Interviewer: The target is a cupin from Algoriphagus: MNDSELIKSLPQNIGSAIEYCHGSIVNKIILKQNTGNVTLSSFDIGNVQVYYFPFDHLIQVIEGNASVCIDKKWSTVEEGQIIISPAHVKHLVKANQRFKMLSTIIKSGYEDVRI

The starting design is an 80-residue minibinder: EIKIQIDITITDDDESSSKLFALEVDLDDDDLGGAPDENEMIEQIADEAQEAFKAYVKDSGLDLDDFSMTLNFFFDFDDD

Predicted starting complex, target first:
Amino acid sequence: MNDSELIKSLPQNIGSAIEYCHGSIVNKIILKQNTGNVTLSSFDIGNVQVYYFPFDHLIQVIEGNASVCIDKKWSTVEEGQIIISPAHVKHLVKANQRFKMLSTIIKSGYEDVRI
Amino acid sequence: EIKIQIDITITDDDESSSKLFALEVDLDDDDLGGAPDENEMIEQIADEAQEAFKAYVKDSGLDLDDFSMTLNFFFDFDDD
């Protein structure tokens, strides 16, 4: 039930909080709750990840740059930039070079509407 | 020659549960249309994987709008 892989109450350089792994994607949970999560990720070159969420997906590039496709439109998200993939829209992230990103999802805010 | 490992994670909207599925798909270069654009090939792979995921959710009696999907694949360069 650990809800974070970073030490709370300690300032940290987010870029150095995660390292690359050869041929792989590394994920570290920063915050995880029923209402949402924040994940820090590193992508080695050649990796592609496809997402479909019923929620908005905030991607913030911490280091390097990411090639992102939303609704058949490719964009390069540079270091220090963000992109938001709308809820219910399939999107892809491609590592033409290694990069690090912060991923944020908010899952709640409409629980009472279901009644 | 292209090996694709598809890892599908399903997260319940209101129960914070996740399931990881691994699908492996081998693609023939001929199936990709001769000299395919890399991005078009990636989009085609993603579309096929999403259709497989939708079929799985439907066969399981689940509602796609309540679940998240994450797929990962990697282009394995031959180092002959």
């Amino acid at each position: 039930m650990n809800d974070s892989e970073l030490i709370k109450s300690l300032p940290q350089n987010i870029g150095s909080a995660i390292e690359y792994c050869h041929g792989s994607i590394v994920n570290k949970i920063i915050l995880k709750q029923n209402t949402g999560n924040v994940t820090l990720s590193s992508f080695d070159i050649g990796n592609v990840q496809v997402y479909y969420f019923p929620f908005d997906h905030l991607i913030q590039v911490i280091e390097g740059n990411a090639s992102v496709c939303i609704d058949k439109k490719w964009s390069t998200v540079e270091e220090g930039q963000i992109i938001i993939s709308p809820a219910h829209v399939k999107h892809l992230v491609k590592a033409n070079q290694r990069f690090k990103m912060l991923s944020t999802i908010i899952k709640s805010g409409y629980e009472d509407v279901r009644i | 020659e292209i090996k694709i490992q598809i890892d599908i994670t399903i997260t319940d909207d209101d129960e914070s549960s996740s399931k990881l599925f691994a699908l492996e798909v081998d693609l023939d270069d001929d199936d990709l249309g001769g000299a395919p654009d890399e991005n078009e090939m990636i989009e085609q792979i993603a579309d096929e994987a999403q259709e497989a995921f939708k079929a799985y959710v439907k066969d399981s009696g689940l509602d796609l709008d309540d679940f998240s999907m994450t797929l990962n694949f990697f282009f394995d360069f031959d180092d002959d």

Where do they meet?

Designer: The binder's third strand pairs with a target strand through backbone hydrogen bonds to target V48, V50 and Y52. Alongside it, the first helix covers target V48, V50, W74, K90 and K94. All structures and outcomes here are computed predictions about that interface, not measurements.

Interviewer: What does E43A+L71M+F74Y do to the binder?

Designer: Helix residue E43 hydrogen-bonds to target W74; on the strand, L71 touches target V50, and F74 touches target G23, G46 and N47. Predicted binding is about the same, so the start remains our reference, the design each mutant builds on. M71 preserves leucine's contacts, while A43 loses its bond and Y74 has no steady partner. New contacts elsewhere may compensate.

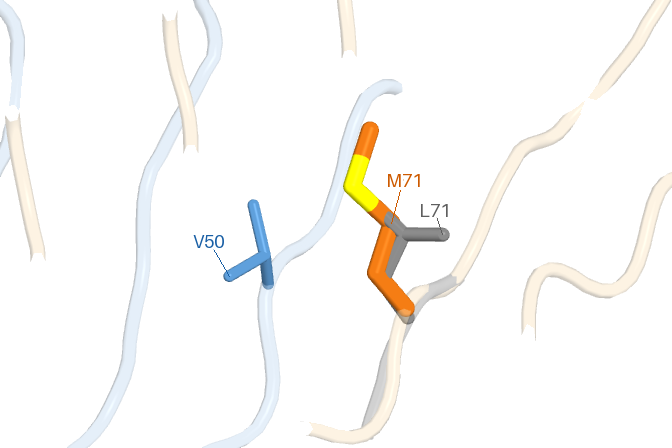
L71M beside target V50, with the old side chain gray, the new one orange and target residues blue. The close-ups each come from a single predicted structure, whose polar contacts are dashed; the text counts only contacts that most of the models share.

Interviewer: And F67V+F74N?

Designer: Strand residue F67 grazes target Y52 and P54, while F74 lies against target G23, G46 and N47. This mutant is predicted to bind better and becomes the reference. V67 remains peripheral, but N74 hydrogen-bonds to target N47. A small amide plausibly suits that polar spot, though neither mutation is tested alone.

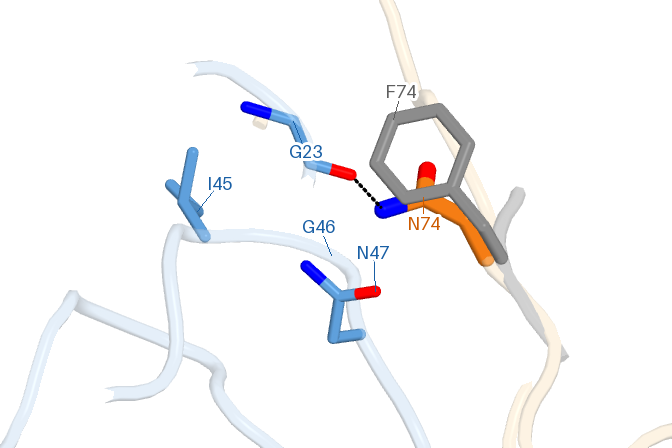
F74N with target G23, I45, G46 and N47.

Interviewer: What about A46K+F75E?

Designer: A46 in the helix sits against target V50, K90 and L92, and loop residue F75 shares a backbone bond with target G46. The predicted loss is large. No reliable binding arrangement emerges, so repulsion between the new lysine and target K90 is only a guess.

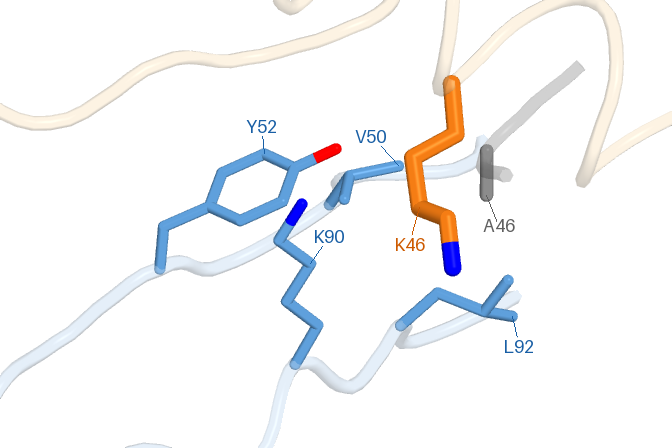
A46K with target V50, Y52, K90 and L92.

Interviewer: How does E43N+A46Y fare?

Designer: E43 touches and hydrogen-bonds to target W74, and A46 faces target V50, K90 and L92. The pair is expected to hurt badly, and the complex cannot be modelled with confidence. Asparagine may fall short of the tryptophan, or the rigid tyrosine ring may fit poorly.

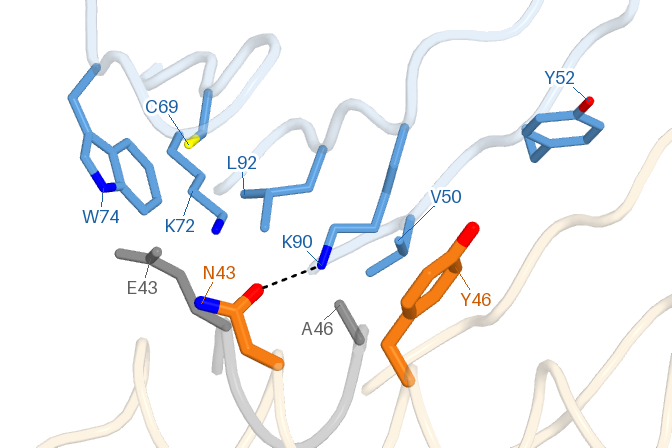
E43N+A46Y with target residues including V50, W74, K90 and L92.

Interviewer: And L71D+N72I, on the strand?

Designer: L71 rests on target V50, while N72 touches target I25 and bonds to the backbone of target V48. The mutant is predicted to bind worse. D71 keeps only its backbone bond, and I72 touches target I25 and Q49 but loses the hydrogen bond. A charge beside hydrophobic valine may be costly, although isoleucine could contribute.

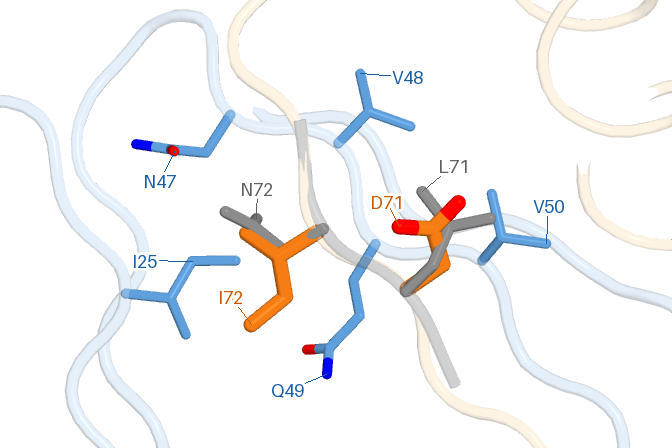
L71D+N72I with target I25, V48, Q49 and V50.

Interviewer: What happens with N39M+L64W+N74Q?

Designer: Helix residue N39 touches target W74 and hydrogen-bonds to target K94. The loop backbone at L64 bonds to target Y52, and N74 bonds to target N47. Binding is predicted to be far weaker. Disrupted polar pairings could be responsible, but there is no dependable structure to show it.

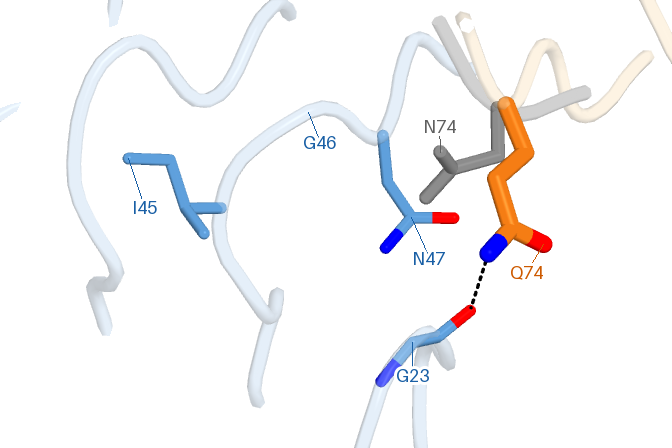
N74Q with target G23, I45, G46 and N47.

Interviewer: And A46G+Q50F+L71A?

Designer: A46 contacts target V50, K90 and L92, its helix neighbor Q50 touches target K90, and L71 meets target V50. This is a predicted gain, and all three mutations enter the reference. F50 reaches target Y52 as well as K90, G46 makes only light contact, and A71 keeps its backbone bond. The added aromatic packing may be helped by smaller neighbors, but their contributions cannot be separated.

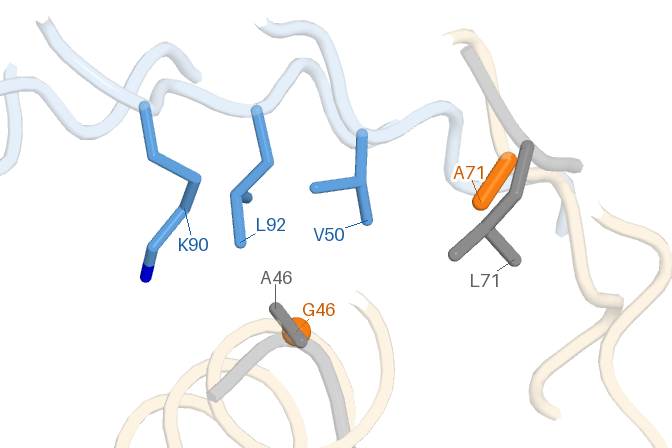
A46G+L71A with target V50, K90 and L92.

Interviewer: What does E43D+G46L+F73R do?

Designer: E43 contacts target C69 and W74, G46 brushes target V50 and K90, and strand residue F73 pairs with and covers target V48. The combination is predicted to impair binding severely, leaving the binder's placement uncertain. Putting charged arginine against a valine is one possible cause.

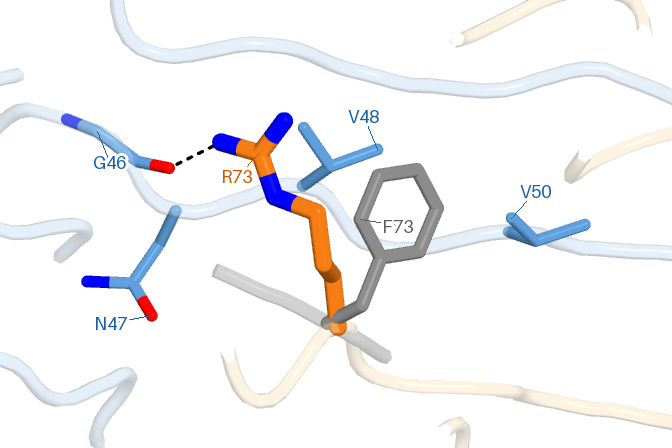
F73R with target G46, N47, V48 and V50.

Interviewer: How about G46E+S68K?

Designer: G46 only skims target V50 and K90, and strand residue S68 touches target F53. Predicted binding hardly changes, so the reference stays. K68 keeps that contact, while E46 lies against target V50, K90 and L92 and bonds to the backbone of target H91. Size alone therefore seems not to be the problem at binder position 46.

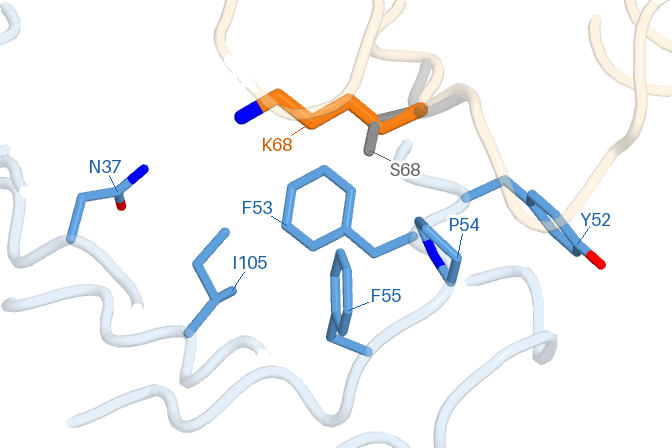
S68K with target residues including Y52, F53 and P54.

Interviewer: And F50M+M69L?

Designer: F50 touches target Y52 and K90; strand residue M69 touches target V50 and Y52. Neither gain nor loss is expected, and the reference holds. M50 keeps both partners, and L69 loses target V50 but still pairs with target Y52. Other hydrophobic side chains can apparently do much the same job.

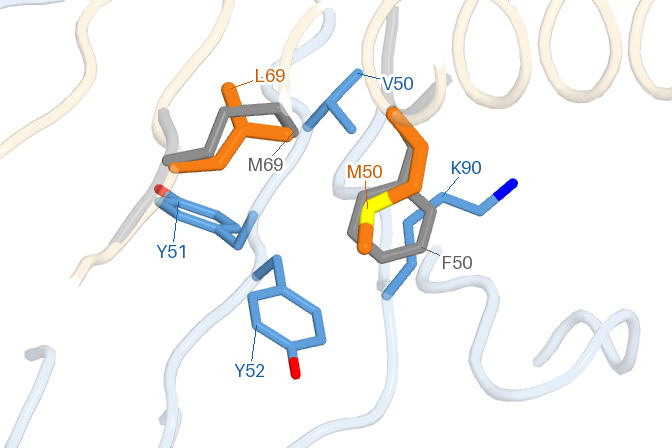
F50M+M69L with target V50, Y51, Y52 and K90.

Interviewer: What about M69V+A71Q+N72W?

Designer: M69 and A71 pair with target Y52 and V50 respectively, while N72 now just grazes target I25, V48 and Q49. The mutant is predicted to bind far worse. Both backbone bonds survive, and W72 even bonds to target N47, although V69 loses methionine's contact with target V50. The contacts do not explain so large a loss.

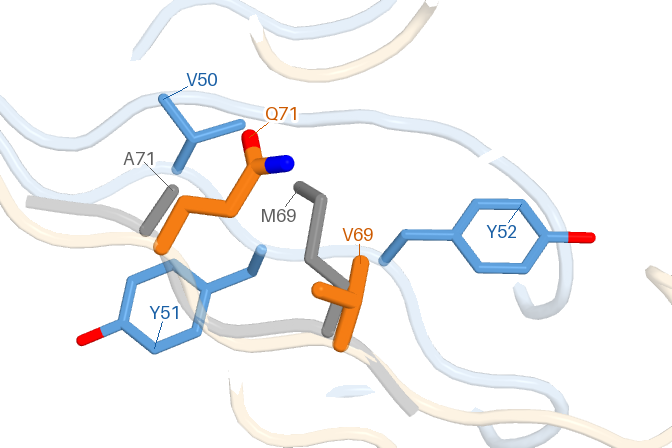
M69V+A71Q with target V50, Y51 and Y52.

Interviewer: And D13Y+D14T, in a binder loop?

Designer: D13 scarcely reaches target F55, and D14 has no lasting contact. This mutant is predicted to bind more tightly and becomes the reference. Y13 settles against target P54, F55 and K107, and binder E38 gains a salt bridge to target K94. The ring probably suits that largely nonpolar patch better than aspartate, though T14, still without a partner, could act indirectly.

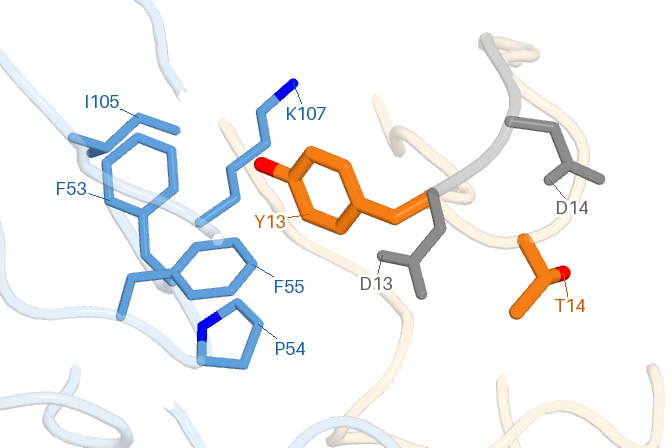
D13Y+D14T with target residues including P54, F55 and K107.

Interviewer: What comes of I2F+T9I?

Designer: Both positions lie on the first strand, without steady target contact. Predicted binding is essentially unchanged, and neither mutation is kept. The replacements also find no partner, which likely explains it.

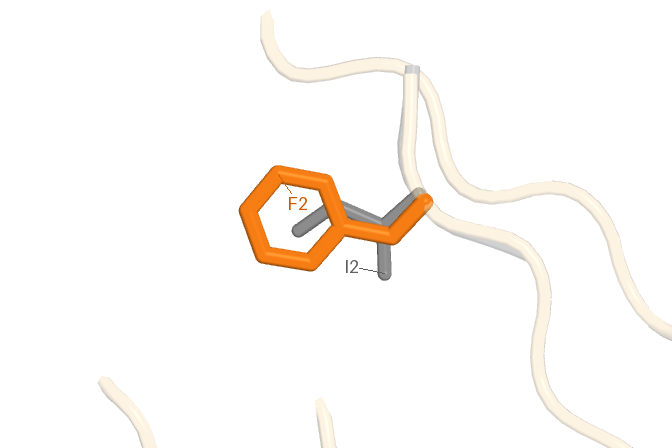
I2F, with no target residue near enough to draw.

Interviewer: And T14K+I42S+N72A?

Designer: T14 has no partner, helix residue I42 nestles among target V48, W74, L92 and K94, and N72 brushes target I25, V48 and Q49. The prediction is roughly level, so the reference stands. S42 retains only target W74, while K14 and A72 contribute little contact. A new contact between binder F75 and target V48 may offset the lost packing.

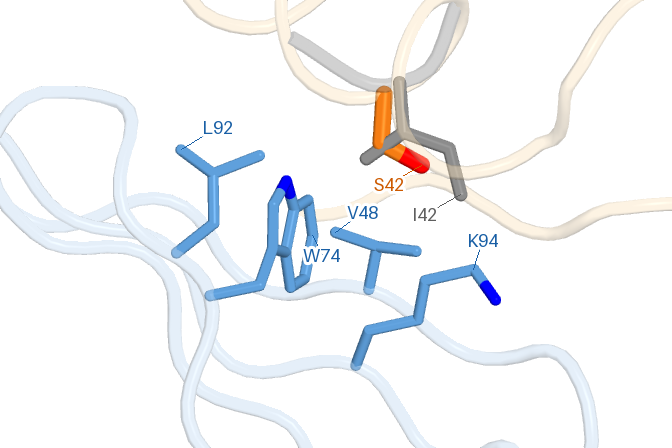
I42S with target V48, W74, L92 and K94.

Interviewer: How does T70E+N72A fare?

Designer: On the strand, T70 rests on target Q49 and Y51, beside the lightly engaged N72. Binding is expected to stay about the same, and the reference is retained. E70 touches target Y51 and F53, perhaps an even trade, while A72 remains marginal.

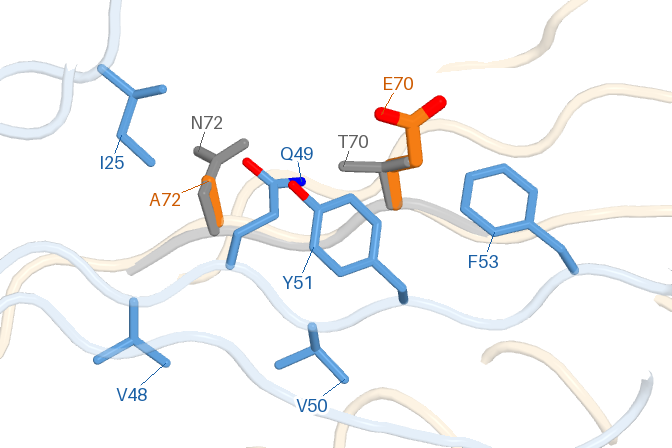
T70E+N72A with target residues including I25, Q49, Y51 and F53.

Interviewer: And E43Q+F53K, in the helix?

Designer: E43 touches target C69 and hydrogen-bonds to target W74, and the binder's F53 leans on target Y52. A large loss is predicted. Both replacements keep those neighbors, but Q43 lacks the hydrogen bond, and binder L64 lets go of target Y52. Glutamate may be the better acceptor for tryptophan's NH, or lysine a poor substitute for an aromatic ring.

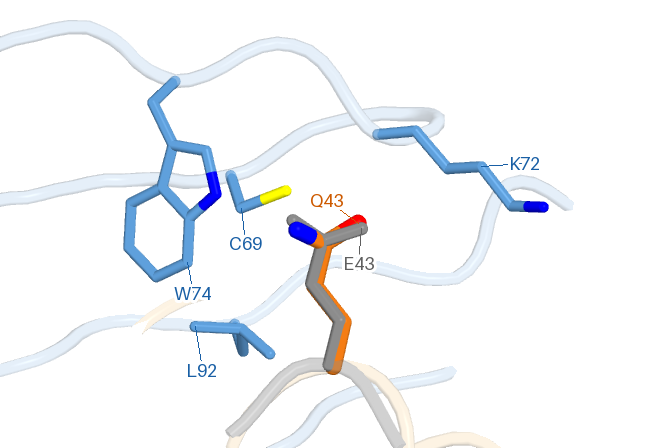
E43Q with target C69, K72, W74 and L92.

Interviewer: Which design is best overall?

Designer: The one carrying D13Y+D14T+A46G+Q50F+F67V+L71A+F74N, which has a confidently modelled interface and is predicted to bind far better than the start: EIKIQIDITITDYTESSSKLFALEVDLDDDDLGGAPDENEMIEQIGDEAFEAFKAYVKDSGLDLDDVSMTANFNFDFDDD

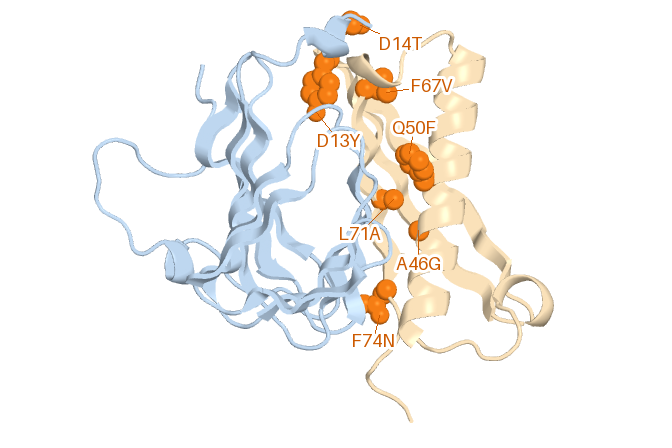
The whole final complex, with the target pale blue, the binder pale orange and side chains that differ from the start as orange spheres.

Interviewer: What does this target want from a binder?

Designer: The predictions favor backbone pairing from binder positions 69, 71, 73 and 75 to target Y52, V50, V48 and G46. Around that, they favor tyrosine at 13 against target P54 and F55, hydrophobic side chains at 50, 53 and 69 around target Y52, and asparagine at 74 for target N47. The helix adds glutamate at 43 for target W74, and acidic residues at 38 and 47 for target K94 and K90.

They suggest avoiding polar side chains at binder position 71, bulky ones at 72, and charges at 53, 73 or 75. Position 46 accepts glycine, alanine or glutamate, whereas lysine, tyrosine and leucine appear only in large predicted losses. Every mutant combines mutations, so these preferences for individual positions remain inferences.